# Designing a minibinder for the glutaredoxin-like protein DUF836

The target is DUF836, a glutaredoxin-like protein from Actinomycetes; the sequence used here may be a single domain of it.

Target sequence: MRTVKLTLIGKPGCHLCDDAREVIAGVRADAASRGVSTELEELDILQDPALARKYAEHIPVVQIGGKQHAIWRVDAVRLTAAIDKAARGGIFSQFVKDSPS

The starting design is a helical minibinder of 94 residues: SIERILRRIRDYAERILRNEAGKLSSEAFRERVLERIQKEFERIYELQSDEDDEDLRKVFRAMRSVMEARSGEEFKRQFERFLEVVKRYLESLQ

Co-folded model of the target and the binder:
Amino acid sequence: MRTVKLTLIGKPGCHLCDDAREVIAGVRADAASRGVSTELEELDILQDPALARKYAEHIPVVQIGGKQHAIWRVDAVRLTAAIDKAARGGIFSQFVKDSPS
Amino acid sequence: SIERILRRIRDYAERILRNEAGKLSSEAFRERVLERIQKEFERIYELQSDEDDEDLRKVFRAMRSVMEARSGEEFKRQFERFLEVVKRYLESLQ
């Protein structure tokens, strides 16, 4: 029930963005197999000059729940951990040991 | 601070080029270098102000070119250029 919103900011023709998309797809499939729901929104800086001004040197940009997660390259292990943390609903959950409960 | 992070990156890049340049032919080694520097740039990204800083954007752009390199030779060329951009940025802060 805890759907994690992901945002990928990039552009067509960007191979770093393509690599990031592939990593994100794999992580999302793994999360789904564990019952962790995600939604992915993709933004194209070529469609919005304000996005281009803000993000052109940083793409691909990955955000989780609107919070900055990574620029340029996405690590599957780090992304998985961040999604799982976000699914638990807060930064104060850092010491939850009884997750089955 | 951004300046402290960039000084750390400069020192690391100088050590790589001085002492380990031959290893840049290895994709695994290049990936390790990129991972380490990317973590530093993520911290810089979080610290930068809302104001547009053209000199800092040049630093980000130079590093992005290193990330895009597809061969060890291109990587080394872009990495050397990146180091010069960082040095000029740091000198401008004096």

The site on the target includes C14, H15 and L16, the stretch from Y55 to I59, a strand from Q68 to I71, the loop residues W72 and R73, and R78 in a helix. The binder meets it with helices 2 and 3. All structures and binding outcomes here come from computation, and none has been measured.

Each candidate is made from the current lead, the best design so far, and compared with it. Mutations are always in the binder, and residues are numbered along their own chain.

## Contacts with the target backbone

Carrying Q38→D, the binder is predicted to bind more weakly than the starting design. Binder Q38, on helix 2, hydrogen-bonds to the backbone of target I71 and R73 and lies against R73. Aspartate only grazes I71, W72 and R73, though binder R57 picks up a contact with target E57. An acid might seem a good partner for arginine, but this one is shorter than glutamine and lacks its donor group, which probably costs the backbone bonds. Q38 stays.

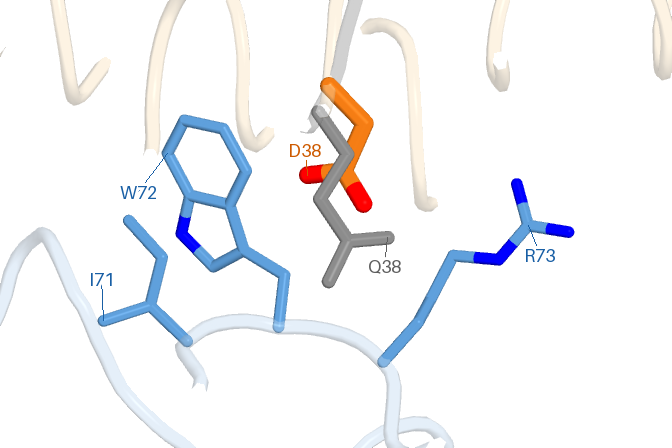
Q38→D beside target I71, W72 and R73, with the old side chain in gray, the new one in orange and target residues in blue. Here and below, any dashes link polar atoms that lie close in one sampled model; a bond that most other predictions lack is treated as absent in the text.

With R64→D, the modelled binder holds the target far more loosely. On helix 3, R64 lies along target E57 and W72 and hydrogen-bonds to the backbone of target I59. Aspartate makes only a hydrogen bond to W72. It likely lacks the reach for I59, and it puts negative charge near E57. The lead keeps R64.

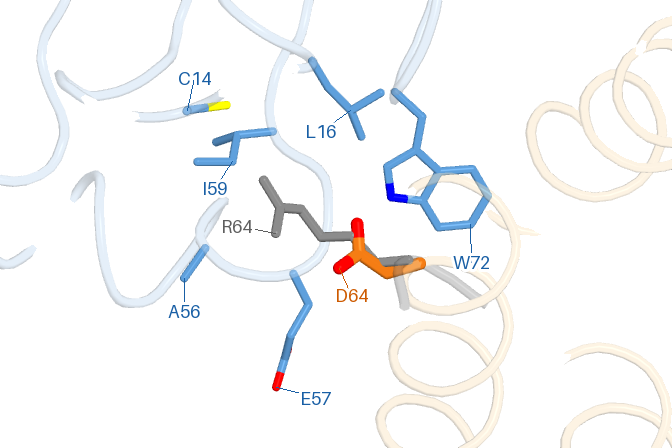
R64→D with target L16, E57, I59 and W72.

## The margins and helix 3

For E35→A with E84→S, the predicted outcome is essentially unchanged affinity. Neither glutamate has a steady contact with the target. A35, on helix 2, just brushes target R73, while S84, on helix 4, makes no lasting contact. There seems to be little to gain or lose here, and neither mutation is adopted.

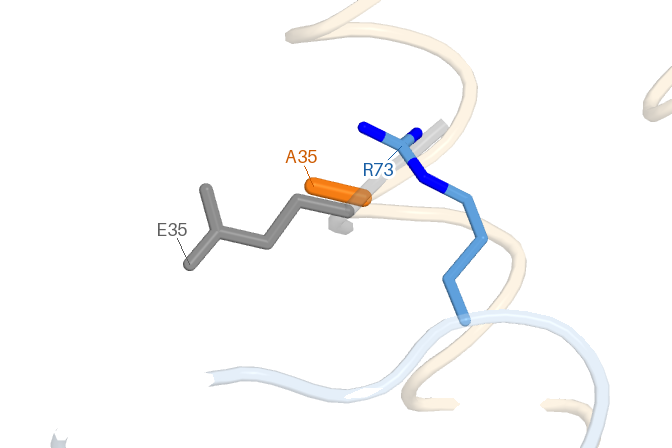
E35→A near target R73.

A candidate carrying Q38→D and E68→Y is expected to be a weaker binder than the current lead. D38 again loses the backbone bonds. On helix 3, E68 touches target L16, whereas tyrosine spreads across C14, H15 and L16 and hydrogen-bonds with H15 and the I59 backbone. Binder R64 loses its own bond to I59, so the tyrosine may be displacing an existing contact. It does not make up for D38, and both mutations are dropped.

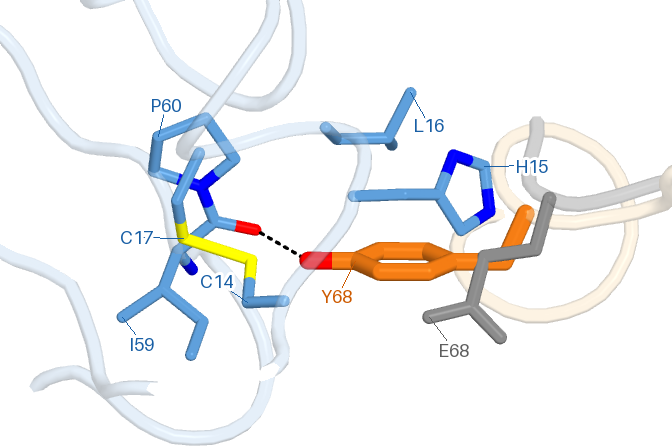
E68→Y among target C14, H15, L16 and I59.

With R64→D and M67→F, the binder is predicted to bind far more loosely. In the lead, M67 on helix 3 rests against target W72 and R73. The candidate has no reliable modelled placement on the target, so its contacts cannot be read. R64→D alone already brings a large predicted loss, which leaves the effect of F67 unknown. The lead is unchanged.

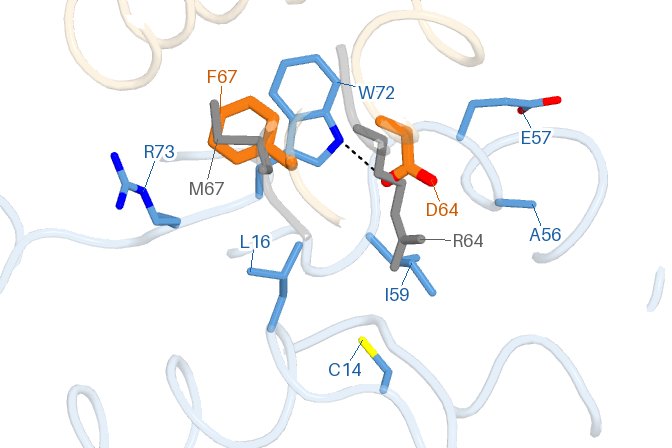
R64→D and M67→F with target L16, E57, I59, W72 and R73.

For E35→H with F60→E, the prediction is a loss of affinity. Position 35 has no stable target contact with either side chain. The ring of binder F60, on helix 3, sits against target H58, I71 and W72. Glutamate touches and hydrogen-bonds to H58 but leaves the other two. Trading nonpolar contact for a charged group is the likely cost, and the pair is discarded.

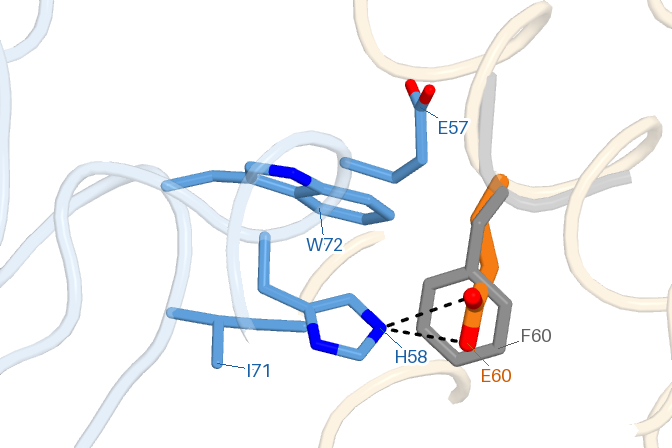
F60→E beside target H58, I71 and W72.

Carrying F60→I and R64→V, the design is probably a much weaker binder. I60 touches target E57, H58 and W72 but misses I71, which binder E42 now contacts. V64 keeps W72 and gives up E57 and the I59 backbone bond. Both replacements are short and branched, suggesting that hydrophobicity cannot substitute for shape and reach. Neither is kept.

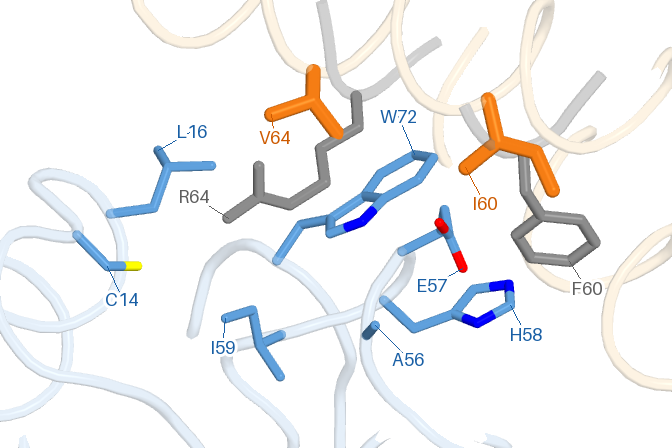
F60→I and R64→V with target E57, H58, I59 and W72.

## Charged residues around the site

With R61→Y and E68→D, computed binding is far looser. Binder R61, on helix 3, forms a salt bridge with target E57; tyrosine still touches E57 but has no charge to pair with it. D68 exchanges contact with target L16 for a hydrogen bond to H15, and binder R64 slips off E57. Weaker engagement of E57 is a plausible cause, though the mutations are not tested separately. The lead stands.

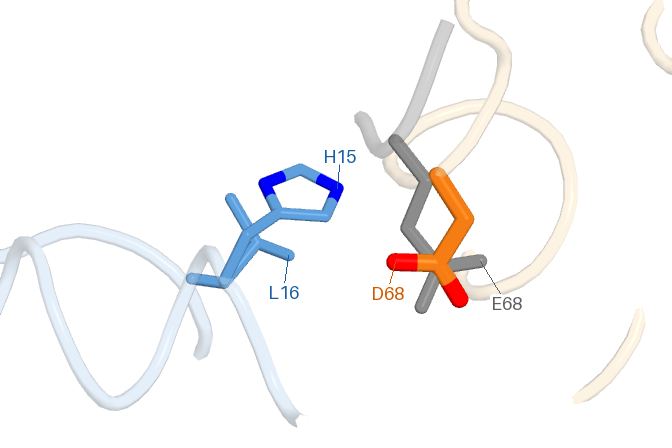
E68→D beside target H15 and L16.

For K39→R with E40→A, the predicted outcome is a gain of affinity. Neither original residue, both on helix 2, holds a steady target contact, and nor does A40. R39 lies against target R78, and binder E42 gains a hydrogen bond to the backbone of target I71. Arginines can stack their flat guanidinium groups despite sharing a charge, which may help here, but neither mutation can be credited alone. This candidate becomes the current lead.

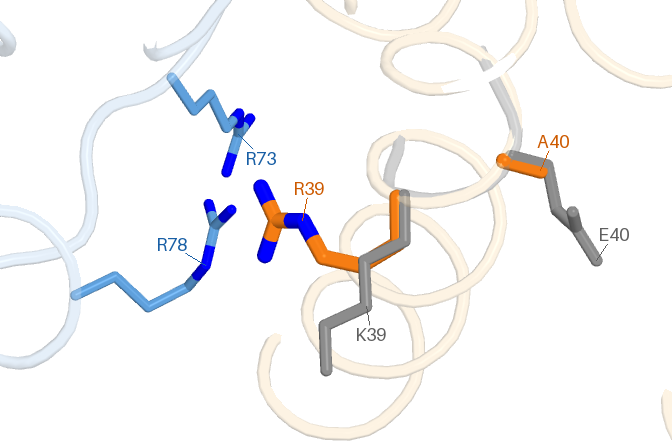
K39→R and E40→A with target R73 and R78.

## The surface around target W72 and R73

Carrying F60→S and M63→W, the binder is expected to be much weaker than the current lead. Serine only skims target E57, H58 and W72. At position 63 on helix 3, tryptophan touches W72, as methionine does. Binder R64 loses E57 and W72, and E42 loses its I71 bond, despite new contacts from binder L34 and R57. Removing a ring at one position and adding one nearby appears to unsettle the fit. Both mutations are dropped.

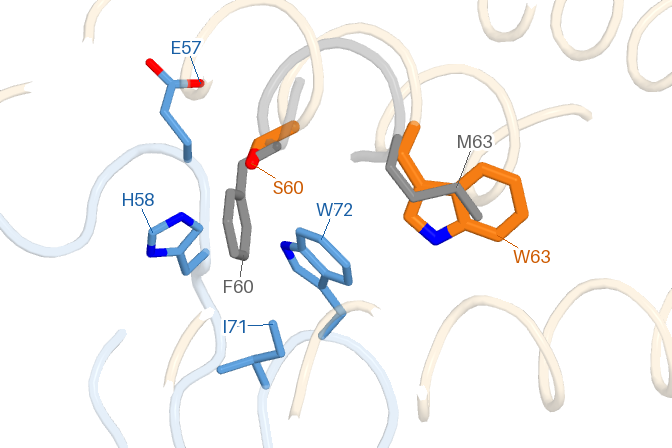
F60→S and M63→W with target E57, H58, I71 and W72.

With E31→K, the modelled binder binds about as well as the current lead. Binder E31, on helix 2, forms a salt bridge with target R73, while lysine has no steady contact. The bridge seems to contribute little, perhaps because water competes well for exposed charges. E31 is retained.

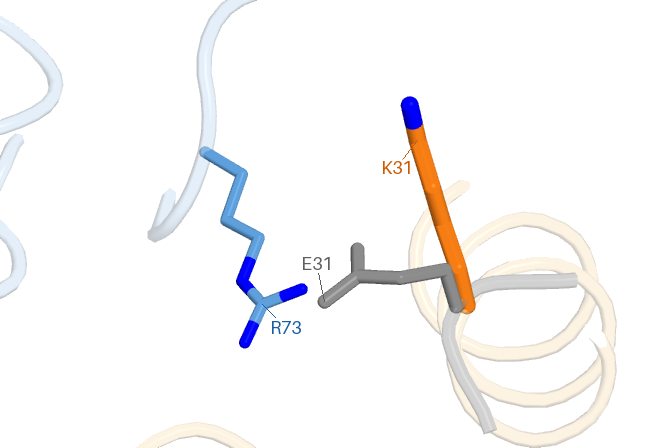
E31→K near target R73.

For F60→W with E68→F, the prediction is lower affinity. W60 keeps contact with target H58, I71 and W72, and F68 covers C14, H15 and L16, with a backbone hydrogen bond to H15. However, binder R64 leaves W72 and moves its backbone bond from target I59 to A56, while binder M67 loses R73. The larger rings may crowd their neighbors; tyrosine at 68 also coincides with loss of the I59 bond. The lead is unchanged.

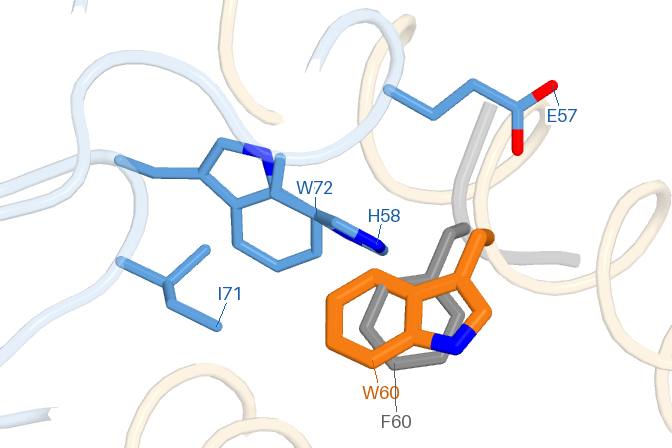
F60→W beside target E57, H58, I71 and W72.

Carrying Q38→N and F41→Y, the design is probably a far weaker binder. Asparagine preserves the bonds to the backbone of target I71 and R73. F41, on helix 2, rests against target W72; tyrosine adds I71 and a hydrogen bond to H58. Meanwhile, binder F60 loses I71 and W72, and R39 loses target R78. The new hydroxyl may intrude on the space F60 needs, although the shorter N38 could also contribute. Neither mutation is adopted.

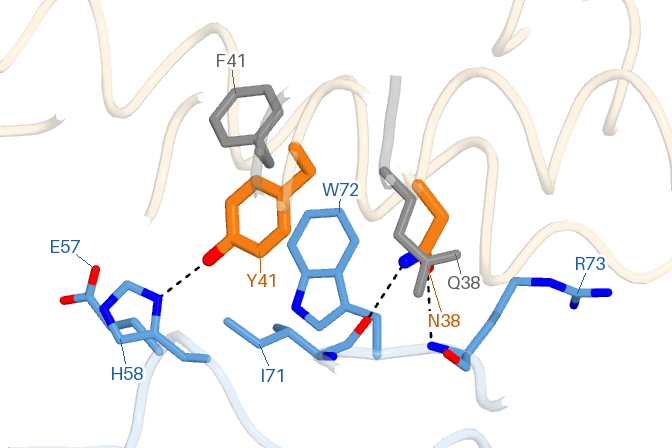
Q38→N and F41→Y with target H58, I71, W72 and R73.

With L34→D and M63→F, predicted binding is much looser. L34, on helix 2, has only a glancing contact with target R73, and aspartate has no stable one. F63 still meets W72, but binder E31 loses its salt bridge and R64 loses target E57, which R57 now touches. These shifts do not fully explain so large a drop. A rigid ring may fit poorly at 63, or a charge at 34 may disturb the binder's own packing. The pair is discarded.

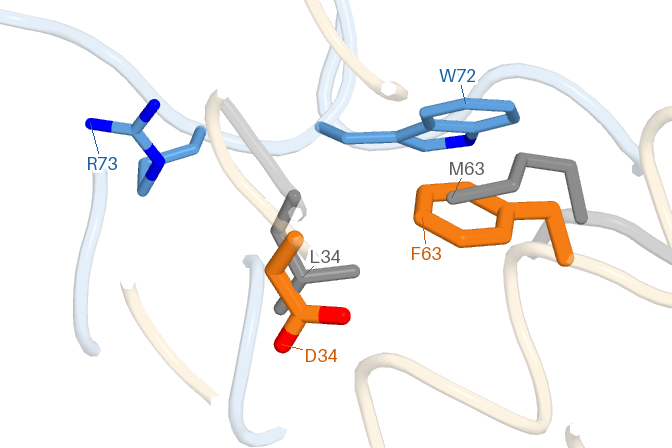
L34→D and M63→F with target W72 and R73.

For F41→K with F60→M, the predicted outcome is a large loss of affinity. K41 touches target I71 and W72 and hydrogen-bonds to H58, while M60 keeps only a faint contact with W72. Binder R39, E42 and R64 each lose an interaction as well. Placing a charge in this largely nonpolar patch while removing both rings is probably costly. The lead stays as it is.

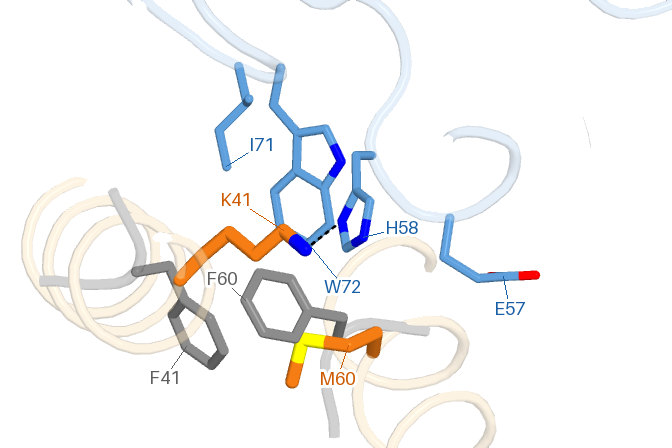
F41→K and F60→M with target E57, H58, I71 and W72.

## Target L16 and the neighboring loop

Carrying E68→Q, the binder is predicted to be stronger than the current lead. Glutamine touches target L16 just as glutamate does. Binder R64 now also reaches L16, and binder R57 contacts target E57. A neutral side chain of the same size probably sits more comfortably beside leucine, without the bulk of the rings tried here. This candidate becomes the current lead.

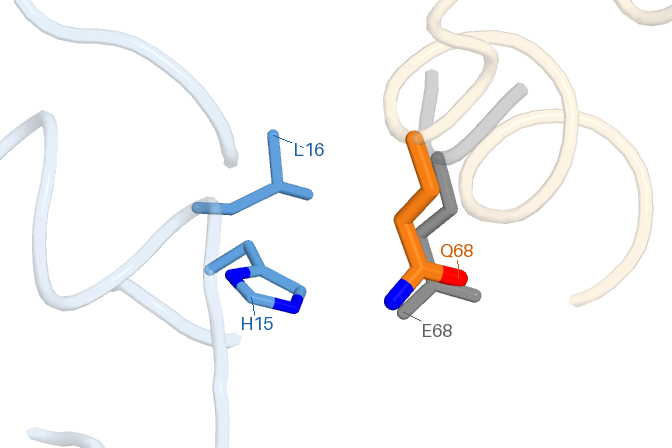
E68→Q beside target H15 and L16.

With L34→I and M63→W, the modelled binder holds the target far more loosely. I34 makes fuller contact with target R73, and W63 stays against W72. Yet binder R39 loses target R78, E42 loses its I71 bond and R64 loses E57. That last loss accompanies every aromatic tried at 63, suggesting that a ring there disturbs the interface, though none is tested alone. Both mutations are dropped.

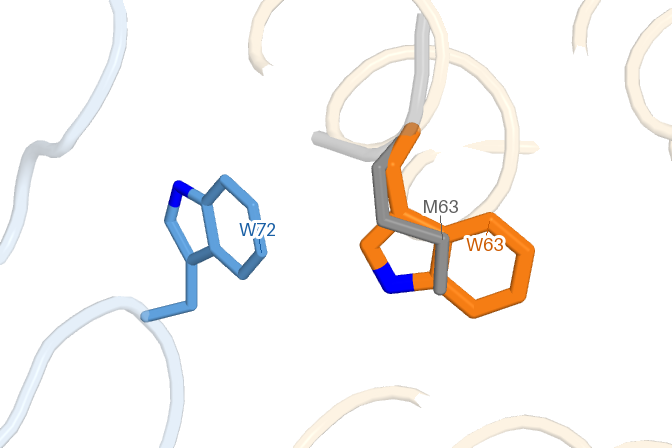
M63→W against target W72.

For F41→M with M67→F, the prediction is higher affinity. M41 keeps the contact with target W72. F67 touches target L16, W72 and R73, as M67 does in the lead, but without its backbone hydrogen bond to R73. Binder R57 gains a salt bridge with target E57, and Q38 keeps its backbone bonds while no longer lying against R73. Exchanging a ring and a flexible chain may improve the fit around W72, but the contacts do not show which mutation matters. Both are kept.

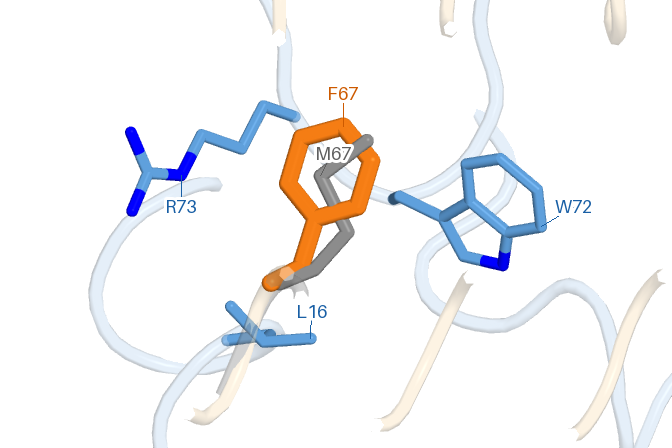
M67→F with target L16, W72 and R73.

## The resulting design

The best design overall carries K39→R, E40→A, F41→M, M67→F and E68→Q. It is predicted to bind far better than the starting design, and its interface is modelled with confidence.

Final sequence: SIERILRRIRDYAERILRNEAGKLSSEAFRERVLERIQRAMERIYELQSDEDDEDLRKVFRAMRSVFQARSGEEFKRQFERFLEVVKRYLESLQ

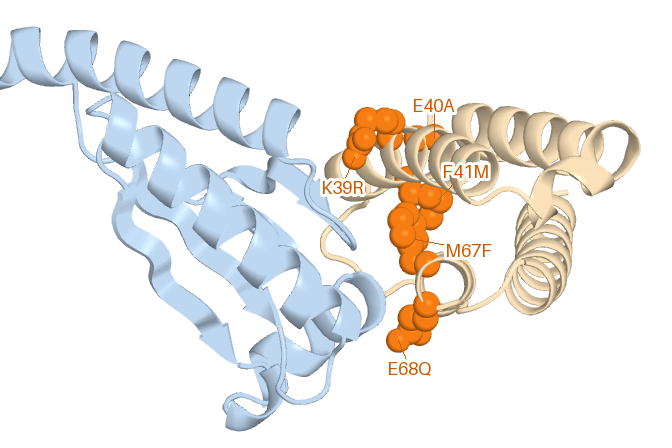
The final complex, with the target in pale blue, the binder in pale orange and side chains that differ from the start as orange spheres.

## What the target wants from a binder

The predictions favor a closely fitted nonpolar surface around target W72, built from binder M41, F60, M63 and F67. Phenylalanine at 60 also covers target H58 and I71, with binder Y45 alongside. Every candidate that replaces F60, puts a ring at 63 or puts a polar tip at 41 is predicted to bind more weakly, although each carries a second mutation.

Around that surface, the models favor side chains long enough to reach the target backbone: glutamine at 38 for I71 and R73, and arginine at 64 for I59. Aspartate is best avoided at both. Binder R57 and R61 pair with target E57, while neutral Q68 suits target L16. R39 with A40 is also favored, accompanied by a bond from binder E42 to the target I71 backbone.

Binder positions 31, 35 and 84 appear tolerant of the changes tried. Elsewhere, the predictions discourage new contacts that come at the expense of those made by binder F60 and R64.